Researcher: The target is a hemerythrin-like domain-containing protein from Acidithiobacillus, possibly just one domain of it.

Target sequence: MSLFVTAPDFDDPIGLLLACHNKILSHCETLEQLPAHLVSHGPDEEARQAAGRVLKYFCQAERLHHDDEEQNLFPLLTAYPDFPENLRAPLHNLSLQHRDLEKAWSKLSQDLEAIVAGKEVHLSPTAFIAMNRAHIILENNEIFPVALQLLSRDTLVEIGAAMRARHVGPLT

Starting minibinder, 69 residues: NILERAIEAAEYLGDPDLLDMLEIIKSIFGDKFDDDDDDSEEFQDRFQEYFAFYLEGGSAEEFYEKIFS

Folding the sequences together gives this model.
């Protein structure tokens, strides 16, 4: 299913957030295949490269993605008078889930680093994968459609500018 | 130009394979992103379509095949 009419950039911050979710889901697929690969082949070059790609993404991008949502999208969205009251608690719970995902990543990342170093480990990514998938479903299906419906062009420009500044680096 | 915006988005997404692909596309098709003739505009439209496909979870290999076909 096509989610984009044209490729998103910082003028389409919700589209960029959706693209981040696609990247996260792709890495979850890699993580899902990795334990069976390790049983069959050990930490060979393919496994080490796969672990390295996952490490590179989540060490750098996951926190920034969570910050884009928690510091810009969610607060601006909840400030709208038309924001559905029944979504306030779910939105708060999504922010709590970001902390849980970050904790689960911290534990998983140690095992992935060991794989990159060629060490035998028992990799158990199932909980991290399930948490990410459920979290993304909630955002994609319940929050982002509301954001697209309610947020003005000016608010979207503000969100995009904040996202660009965070990812290019701190203001000096 | 649309290539510079795509590179910026690729940096945001933290996707080094995409950045590598965009640099190759820049080296081969760079003039097509700056020119405004009909062939360049058609190329830019195709680029946007296939880049969007990639960002929806399409493969890098399919993106290359579509651009270089």
């Amino acid at each position: 299913m096509s989610l984009f009419v044209t490729a998103p950039d910082f003028d389409d911050p919700i589209g960029l957030l959706l693209a981040c979710h696609n990247k996260i889901l792709s890495h979850c697929e890699t993580l899902e295949q990795l334990p069976a690969h390790l049983v069959s082949h050990g930490p060979d070059e393919e496994a080490r490269q796969a672990a390295g790609r996952v490490l590179k993404y989540f060490c750098q991008a996951e926190r920034l993605h969570h910050d884009d949502e928690e510091q810009n999208l969610f607060p601006l969205l909840t400030a709208y008078p038309d924001f559905p009251e029944n979504l306030r608690a779910p939105l708060h719970n999504l922010s709590l889930q970001h902390r849980d995902l970050e904790k689960a990543w911290s534990k998983l990342s140690q095992d992935l680093e060991a794989i990159v170093a060629g060490k035998e480990v028992h990799l158990s990514p199932t909980a991290f994968i399930a948490m990410n998938r459920a979290h993304i479903i909630l955002e994609n299906n319940e929050i982002f459609p509301v954001a697209l419906q309610l947020l003005s062009r000016d608010t979207l420009v503000e969100i995009g500018a904040a996202m660009r500044a965070r990812h290019v680096g701190p203001l000096t | 130009n649309i290539l510079e915006r795509a590179i910026e988005a690729a940096e945001y997404l933290g996707d080094p394979d995409l950045l590598d692909m965009l640099e190759i596309i820049k080296s081969i098709f760079g003039d097509k992103f700056d020119d405004d003739d009909d062939d360049s505009e058609e190329f830019q439209d195709r680029f946007q379509e296939y880049f969007a496909f990639y960002l929806e979870g399409g493969s890098a290999e399919e993106f290359y095949e579509k651009i270089f076909s």

Where does it sit?

Modeller: Across the target's N-terminal loop, from Phe4 to Phe10, and neighbouring helices bearing Leu16, Cys20, Lys23, Asp68 and His167. All the structures and binding outcomes here are computed, not measured. Each mutant is compared with the baseline, the best design so far.

Researcher: What happens with Tyr12Ile and Phe51Leu? In the binder's first helix, Tyr12 lies against target Phe10, Leu16, Cys20, Met163 and His167 and hydrogen-bonds to Asp68. Phe51, in its third helix, touches target Ala7.

Modeller: Predicted binding is greatly reduced, and no reliable complex emerges. Isoleucine lacks tyrosine's reach and hydroxyl, a plausible cause, though the two mutations aren't separated.

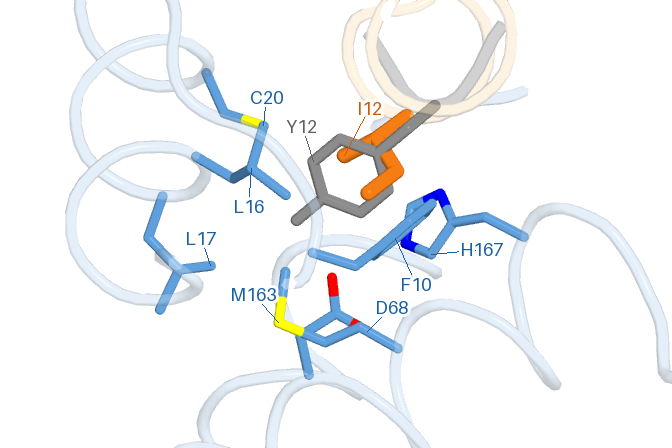
Tyr12Ile near target Phe10, Leu16, Asp68 and His167, with the old side chain gray, the new one orange and target residues blue. Each close-up shows one of several predicted models, with close polar atoms joined by dashes; a bond that most other predictions lack is treated as absent in the text.

Researcher: And Tyr12Glu, Leu55Ile and Glu56Leu? The binder's Leu55 rests on target Phe4 and Pro8, with a backbone hydrogen bond to Asn22. Its Glu56 hydrogen-bonds to target Ser2 and the backbone of Leu3 and Phe4.

Modeller: A large predicted loss, with the placement uncertain. Glutamate would bring negative charge into a mostly nonpolar pocket beside target Asp68, and a leucine side chain cannot make hydrogen bonds. Either could contribute.

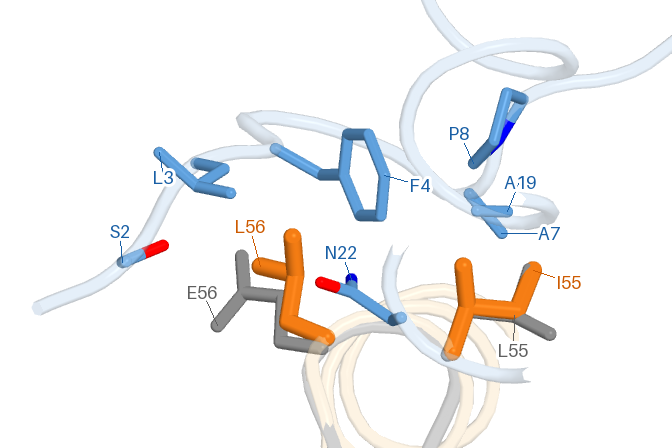
Glu56Leu and Leu55Ile laid onto the earlier design's pose, near target Ser2, Phe4 and Pro8.

Researcher: What about Leu13Asn, Asp15Glu and Leu55Val? Binder Leu13 covers target Ala19 and Cys20, and Asp15, in the following loop, forms a salt bridge with target Lys23.

Modeller: This mutant is predicted to bind far worse and has no dependable pose. Glutamate keeps the charge, so I suspect the loss of nonpolar surface from both leucines.

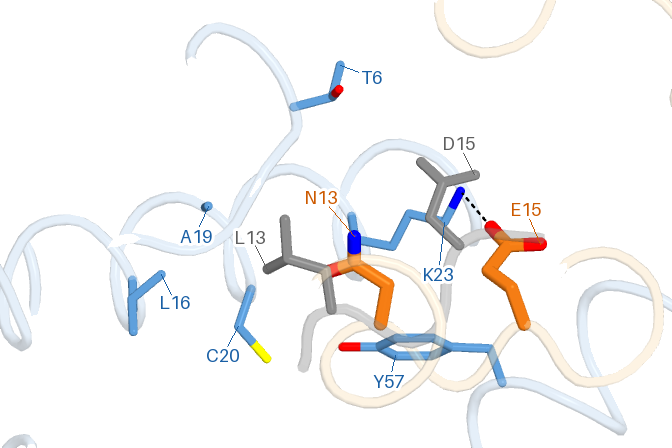
Leu13Asn and Asp15Glu near target Ala19, Cys20 and Lys23.

Researcher: Glu8Lys, Phe51Tyr and Glu56Ala? Binder Glu8 touches target Phe10 and pairs with Arg164, while the other two positions meet the target's N-terminal loop.

Modeller: It is a much poorer predicted binder, without a trustworthy position on the target. Lysine may be repelled by target Arg164, and alanine gives up the side-chain hydrogen bonds to the loop.

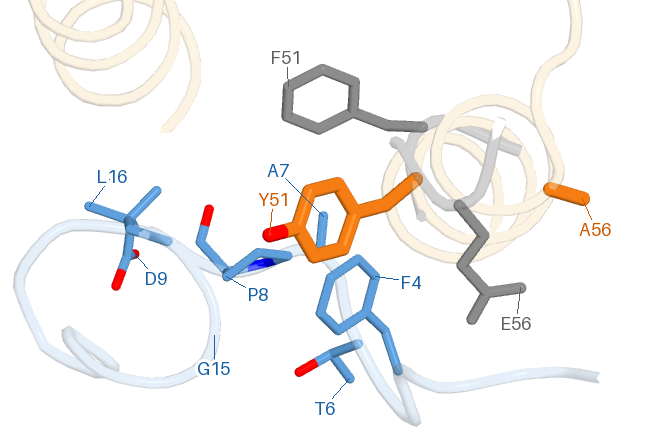
Phe51Tyr and Glu56Ala laid onto the earlier design's pose, near target Phe4, Ala7 and Pro8.

Researcher: How about Leu13Tyr, Pro16Trp and Asp17Tyr? Besides Leu13's nonpolar contacts, Pro16 in the binder's second helix grazes target Lys56, and its neighbour Asp17 pairs with target Arg53.

Modeller: Predicted binding is sharply reduced, and the docking is unresolved. The new aromatic rings may crowd the interface, and the salt bridge to target Arg53 is no longer possible.

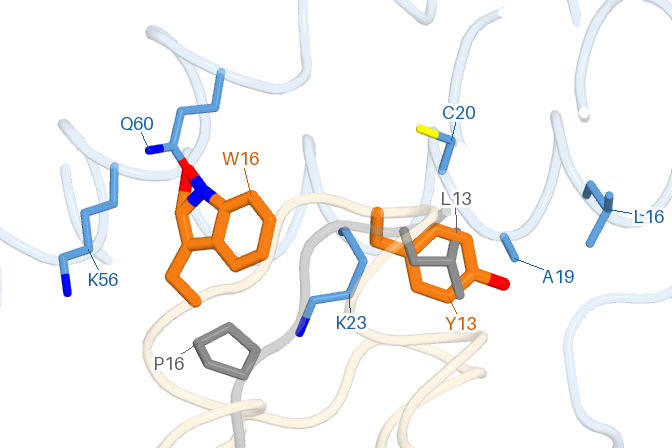
Leu13Tyr and Pro16Trp near target Ala19, Cys20 and Lys56.

Researcher: Then Glu11Ile, Asp35Ser and Glu42Lys? None of those binder residues has a lasting contact with the target.

Modeller: Predicted binding is improved, and all three are carried into the baseline. Ile11 now meets target Val168, while Ser35 and Lys42 stay clear. That nonpolar contact may outweigh losses elsewhere, including binder Asp15's salt bridge. But the mutations also make an acidic binder less negative, so isoleucine can't take sole credit.

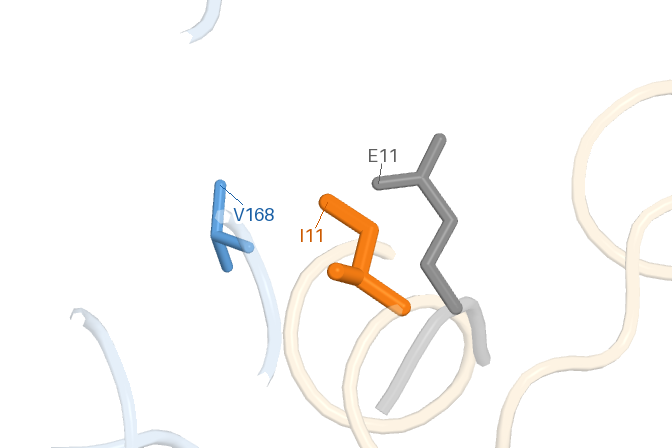
Glu11Ile beside target Val168.

Researcher: From there, what of Ile11Lys, Phe53Glu and Glu65Asp? Of those binder residues, only Ile11 touches the target, at Val168.

Modeller: The mutant is predicted to bind worse. Lys11 still reaches target Val168, and the other two remain off the interface. A charged, flexible chain may be a poorer partner for valine, or replacing Phe53 may unsettle the binder's own fold.

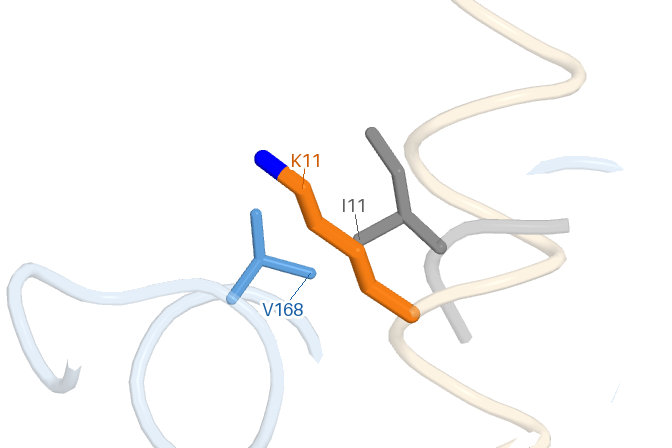
Ile11Lys beside target Val168.

Researcher: And Ala6Leu, Gln48Arg and Glu56Ile? Binder Ala6 brushes target Ala7, Gln48 skims target Val5 and Thr6, and Glu56 now leans on target Phe4.

Modeller: That gives a large predicted loss and no credible pose. Larger residues at 6 and 48 may crowd the target's loop, and isoleucine offers no polar group to its backbone.

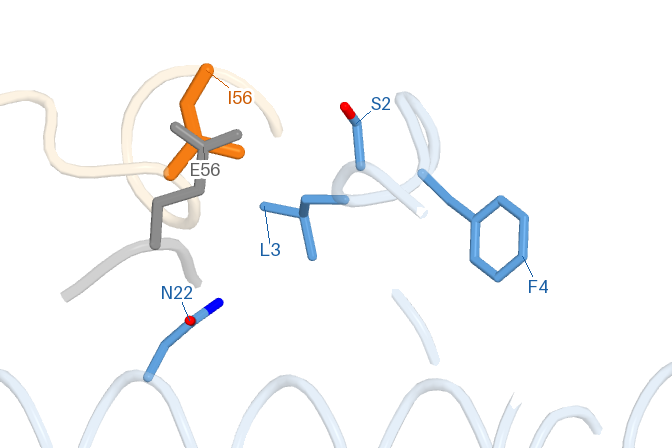
Glu56Ile near target Ser2, Leu3 and Phe4.

Researcher: What do Leu13Ile, Phe51Lys and Glu56Asp do? The old residues touch target Ala19 and Cys20, Ala7, and Phe4, respectively.

Modeller: They make a far poorer predicted binder, and the pose moves. Ile13 meets target Leu16, Ala19 and Lys23 but leaves Cys20. Lys51 still touches target Ala7, while Asp56 loses its hold, perhaps because it is too short. Even conservative swaps seem able to alter the fit.

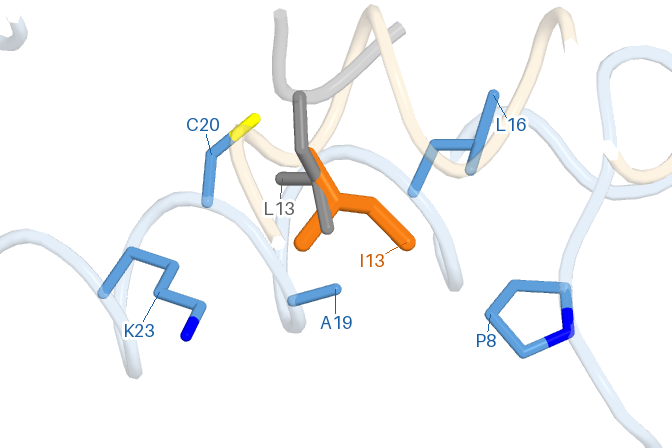
Leu13Ile near target Leu16, Ala19, Cys20 and Lys23.

Researcher: Arg5Gln, Glu8Leu and Tyr54Phe? Binder Arg5 touches target Ala7 and Asp9. Glu8 sits near that same aspartate, pairs with target Arg164 and hydrogen-bonds to Phe10's backbone. Tyr54 contacts target Lys23, including through a backbone hydrogen bond.

Modeller: Predicted binding is much reduced. Gln5 only grazes target Asp9, Leu8 turns to target Val168, and Phe54 loses contact. Backbone hydrogen bonds from binder Gly57 and Gly58 also disappear. Although binder Asp15 regains its salt bridge, the lost polar contacts probably matter more.

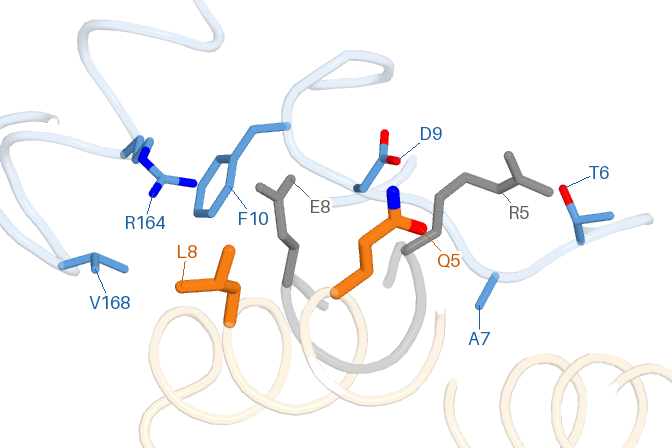
Glu8Leu and Arg5Gln near target Asp9, Phe10, Arg164 and Val168.

Researcher: What about Tyr12Trp with Leu55Ala? Binder Tyr12 occupies its pocket, hydrogen-bonded to target Asp68 and, through backbone, to His167. Leu55 covers target Phe4 and Pro8.

Modeller: The pair is predicted to bind much worse, with no settled arrangement. Tryptophan is aromatic but bulkier and lacks the hydroxyl, while alanine would leave much of leucine's space empty. Either may be responsible.

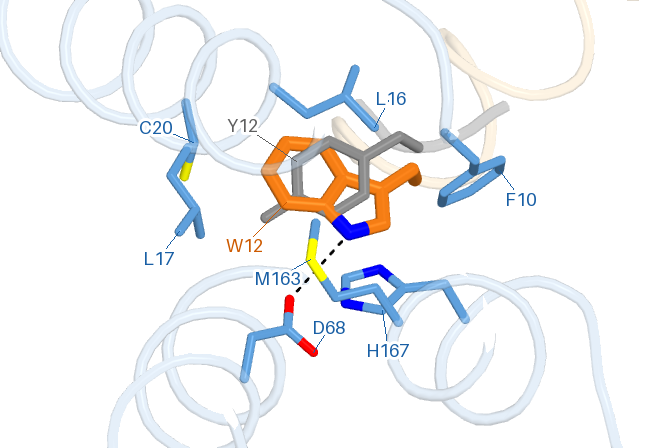
Tyr12Trp near target Phe10, Leu16, Asp68 and His167.

Researcher: And Ala9Val, Phe51Leu and Glu56Gln? Binder Ala9 lightly touches target Pro8 and Leu16, Phe51 meets target Ala7, and Glu56 meets target Phe4.

Modeller: A predicted gain, and all three join the baseline. Val9 sits against target Asp9 and Leu16, Leu51 keeps the Ala7 contact, and Gln56 hydrogen-bonds to target Ser2. Binder Asp15 recovers its salt bridge too. Valine may fill a small gap, while glutamine retains glutamate's length and polarity. Since Phe51Leu is tolerated here, Tyr12Ile looks the likelier cause of the loss when those two were paired.

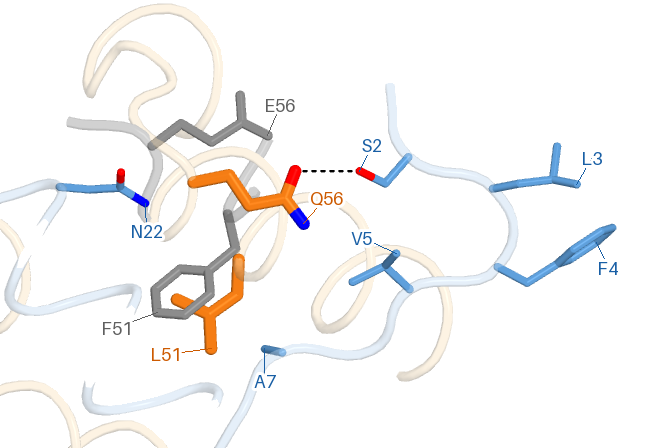
Glu56Gln and Phe51Leu near target Ser2, Phe4 and Ala7.

Researcher: How do Val9Asp and Glu49Asp fare? Binder Val9 contacts target Asp9 and Leu16, while Glu49 has no regular partner on the target.

Modeller: Predicted binding is heavily reduced. The binder's new Asp9 loses target Leu16 but stays against the target's own Asp9, and binder Asp49 just brushes target Phe4. Trading a nonpolar contact for adjacent negative charges is the likely problem.

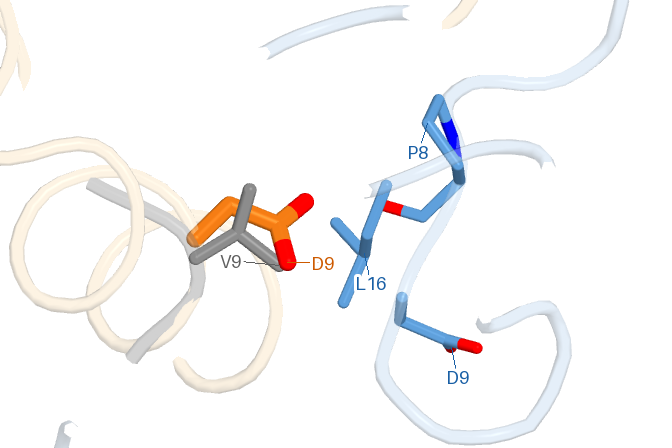
Val9Asp near target Pro8, Asp9 and Leu16.

Researcher: Tyr12Arg, Gln48Val and Gln56Leu? Binder Tyr12 is in its pocket by target Asp68, Gln48 grazes target Ala7, and Gln56 bonds to target Ser2.

Modeller: This is a far poorer predicted binder, and its pose can't be trusted. Arginine could in principle pair with target Asp68, but probably can't replace the ring among the nonpolar residues. Leu56 also removes a hydrogen-bonding group.

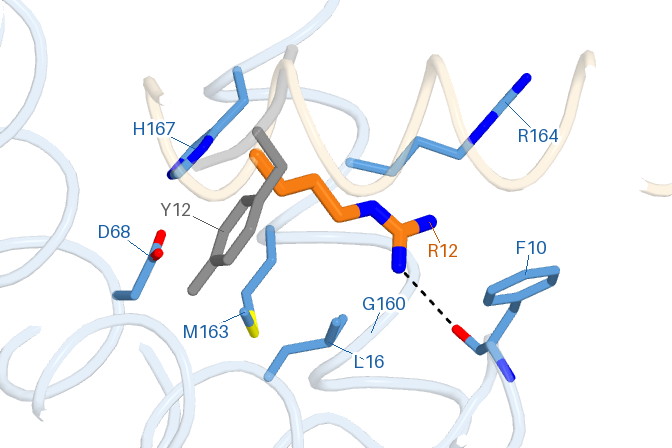
Tyr12Arg near target Phe10, Asp68, Arg164 and His167.

Researcher: What about Leu3Ile and Tyr64Arg, in the binder's first and fourth helices? Neither old residue keeps contact with the target.

Modeller: The mutant is predicted to bind better, so both enter the baseline. Neither new residue engages the target, although binder Gln56 gains a hydrogen bond to the backbone of target Phe4. Any effect is presumably indirect, and the contacts don't explain how it arises.

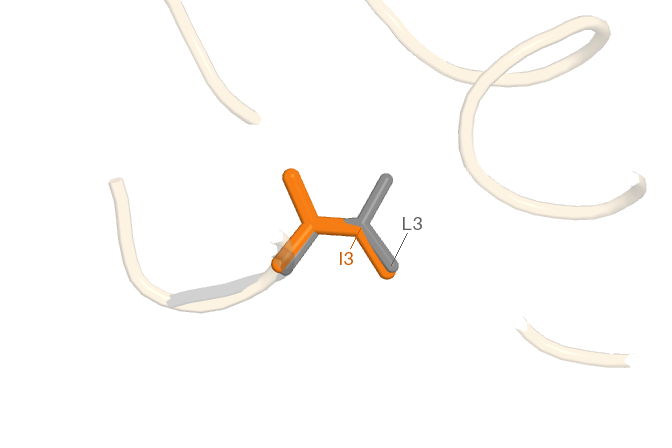
Leu3Ile, with no target residue close enough to be drawn.

Researcher: And Gln48Trp with Ala52Val? Binder Gln48 skims target Ala7, and Ala52 lies against target Thr6 and Ala7.

Modeller: A large predicted loss. Trp48 presses on target Ala7 and Val52 keeps alanine's partners, but binder Gln56 loses both its packing and its hydrogen bond with target Phe4. The added bulk may hold the third helix away from the loop.

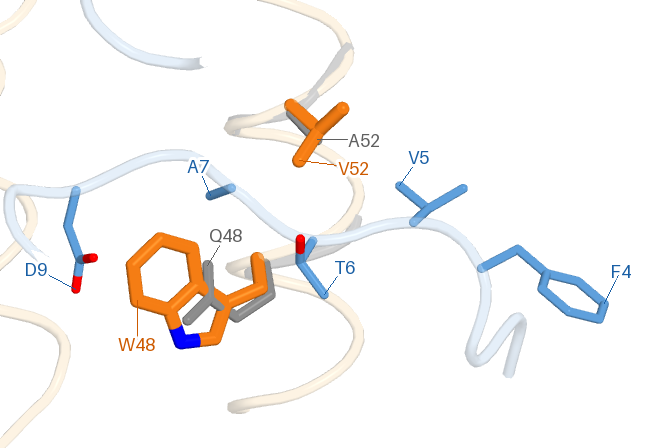
Ala52Val and Gln48Trp near target Phe4, Thr6 and Ala7.

Researcher: Which design is best overall?

Modeller: The one combining Leu3Ile, Ala9Val, Glu11Ile, Asp35Ser, Glu42Lys, Phe51Leu, Glu56Gln and Tyr64Arg. It is predicted to bind far better than the start, with a confidently modelled interface.

Final sequence: NIIERAIEVAIYLGDPDLLDMLEIIKSIFGDKFDSDDDDSEKFQDRFQEYLAFYLQGGSAEEFREKIFS

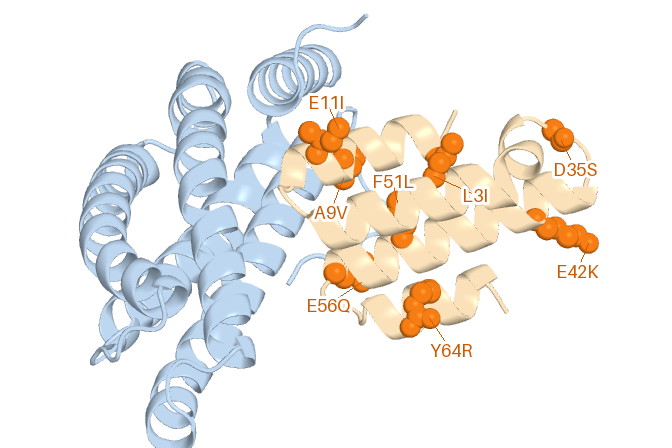
The whole final complex, with the target pale blue, the binder pale orange and side chains that differ from the start as orange spheres.

Researcher: So what does this target want from a binder?

Modeller: The predictions favor tyrosine at binder position 12, with its ring among target Phe10, Leu16, Cys20, Met163 and His167 and its hydroxyl toward Asp68. Around it they favor aliphatic binder residues: Val9 against target Leu16, Ile11 against Val168, and Leu13 against Ala19 and Cys20. Complementary charges line the edge, with binder Arg5, Glu8 and Asp15 meeting target Asp9, Arg164 and Lys23, respectively.

Along the target's N-terminal loop, they favor Leu51, a small Ala52 and Leu55 for packing, with a long polar residue such as Gln56 for hydrogen bonding. They disfavor replacing Tyr12, Leu13 or Leu55, putting an acid at 9, adding bulk at 48 and 52, and making 56 short or nonpolar. Because every mutant combines mutations, each of these single-position preferences remains an inference.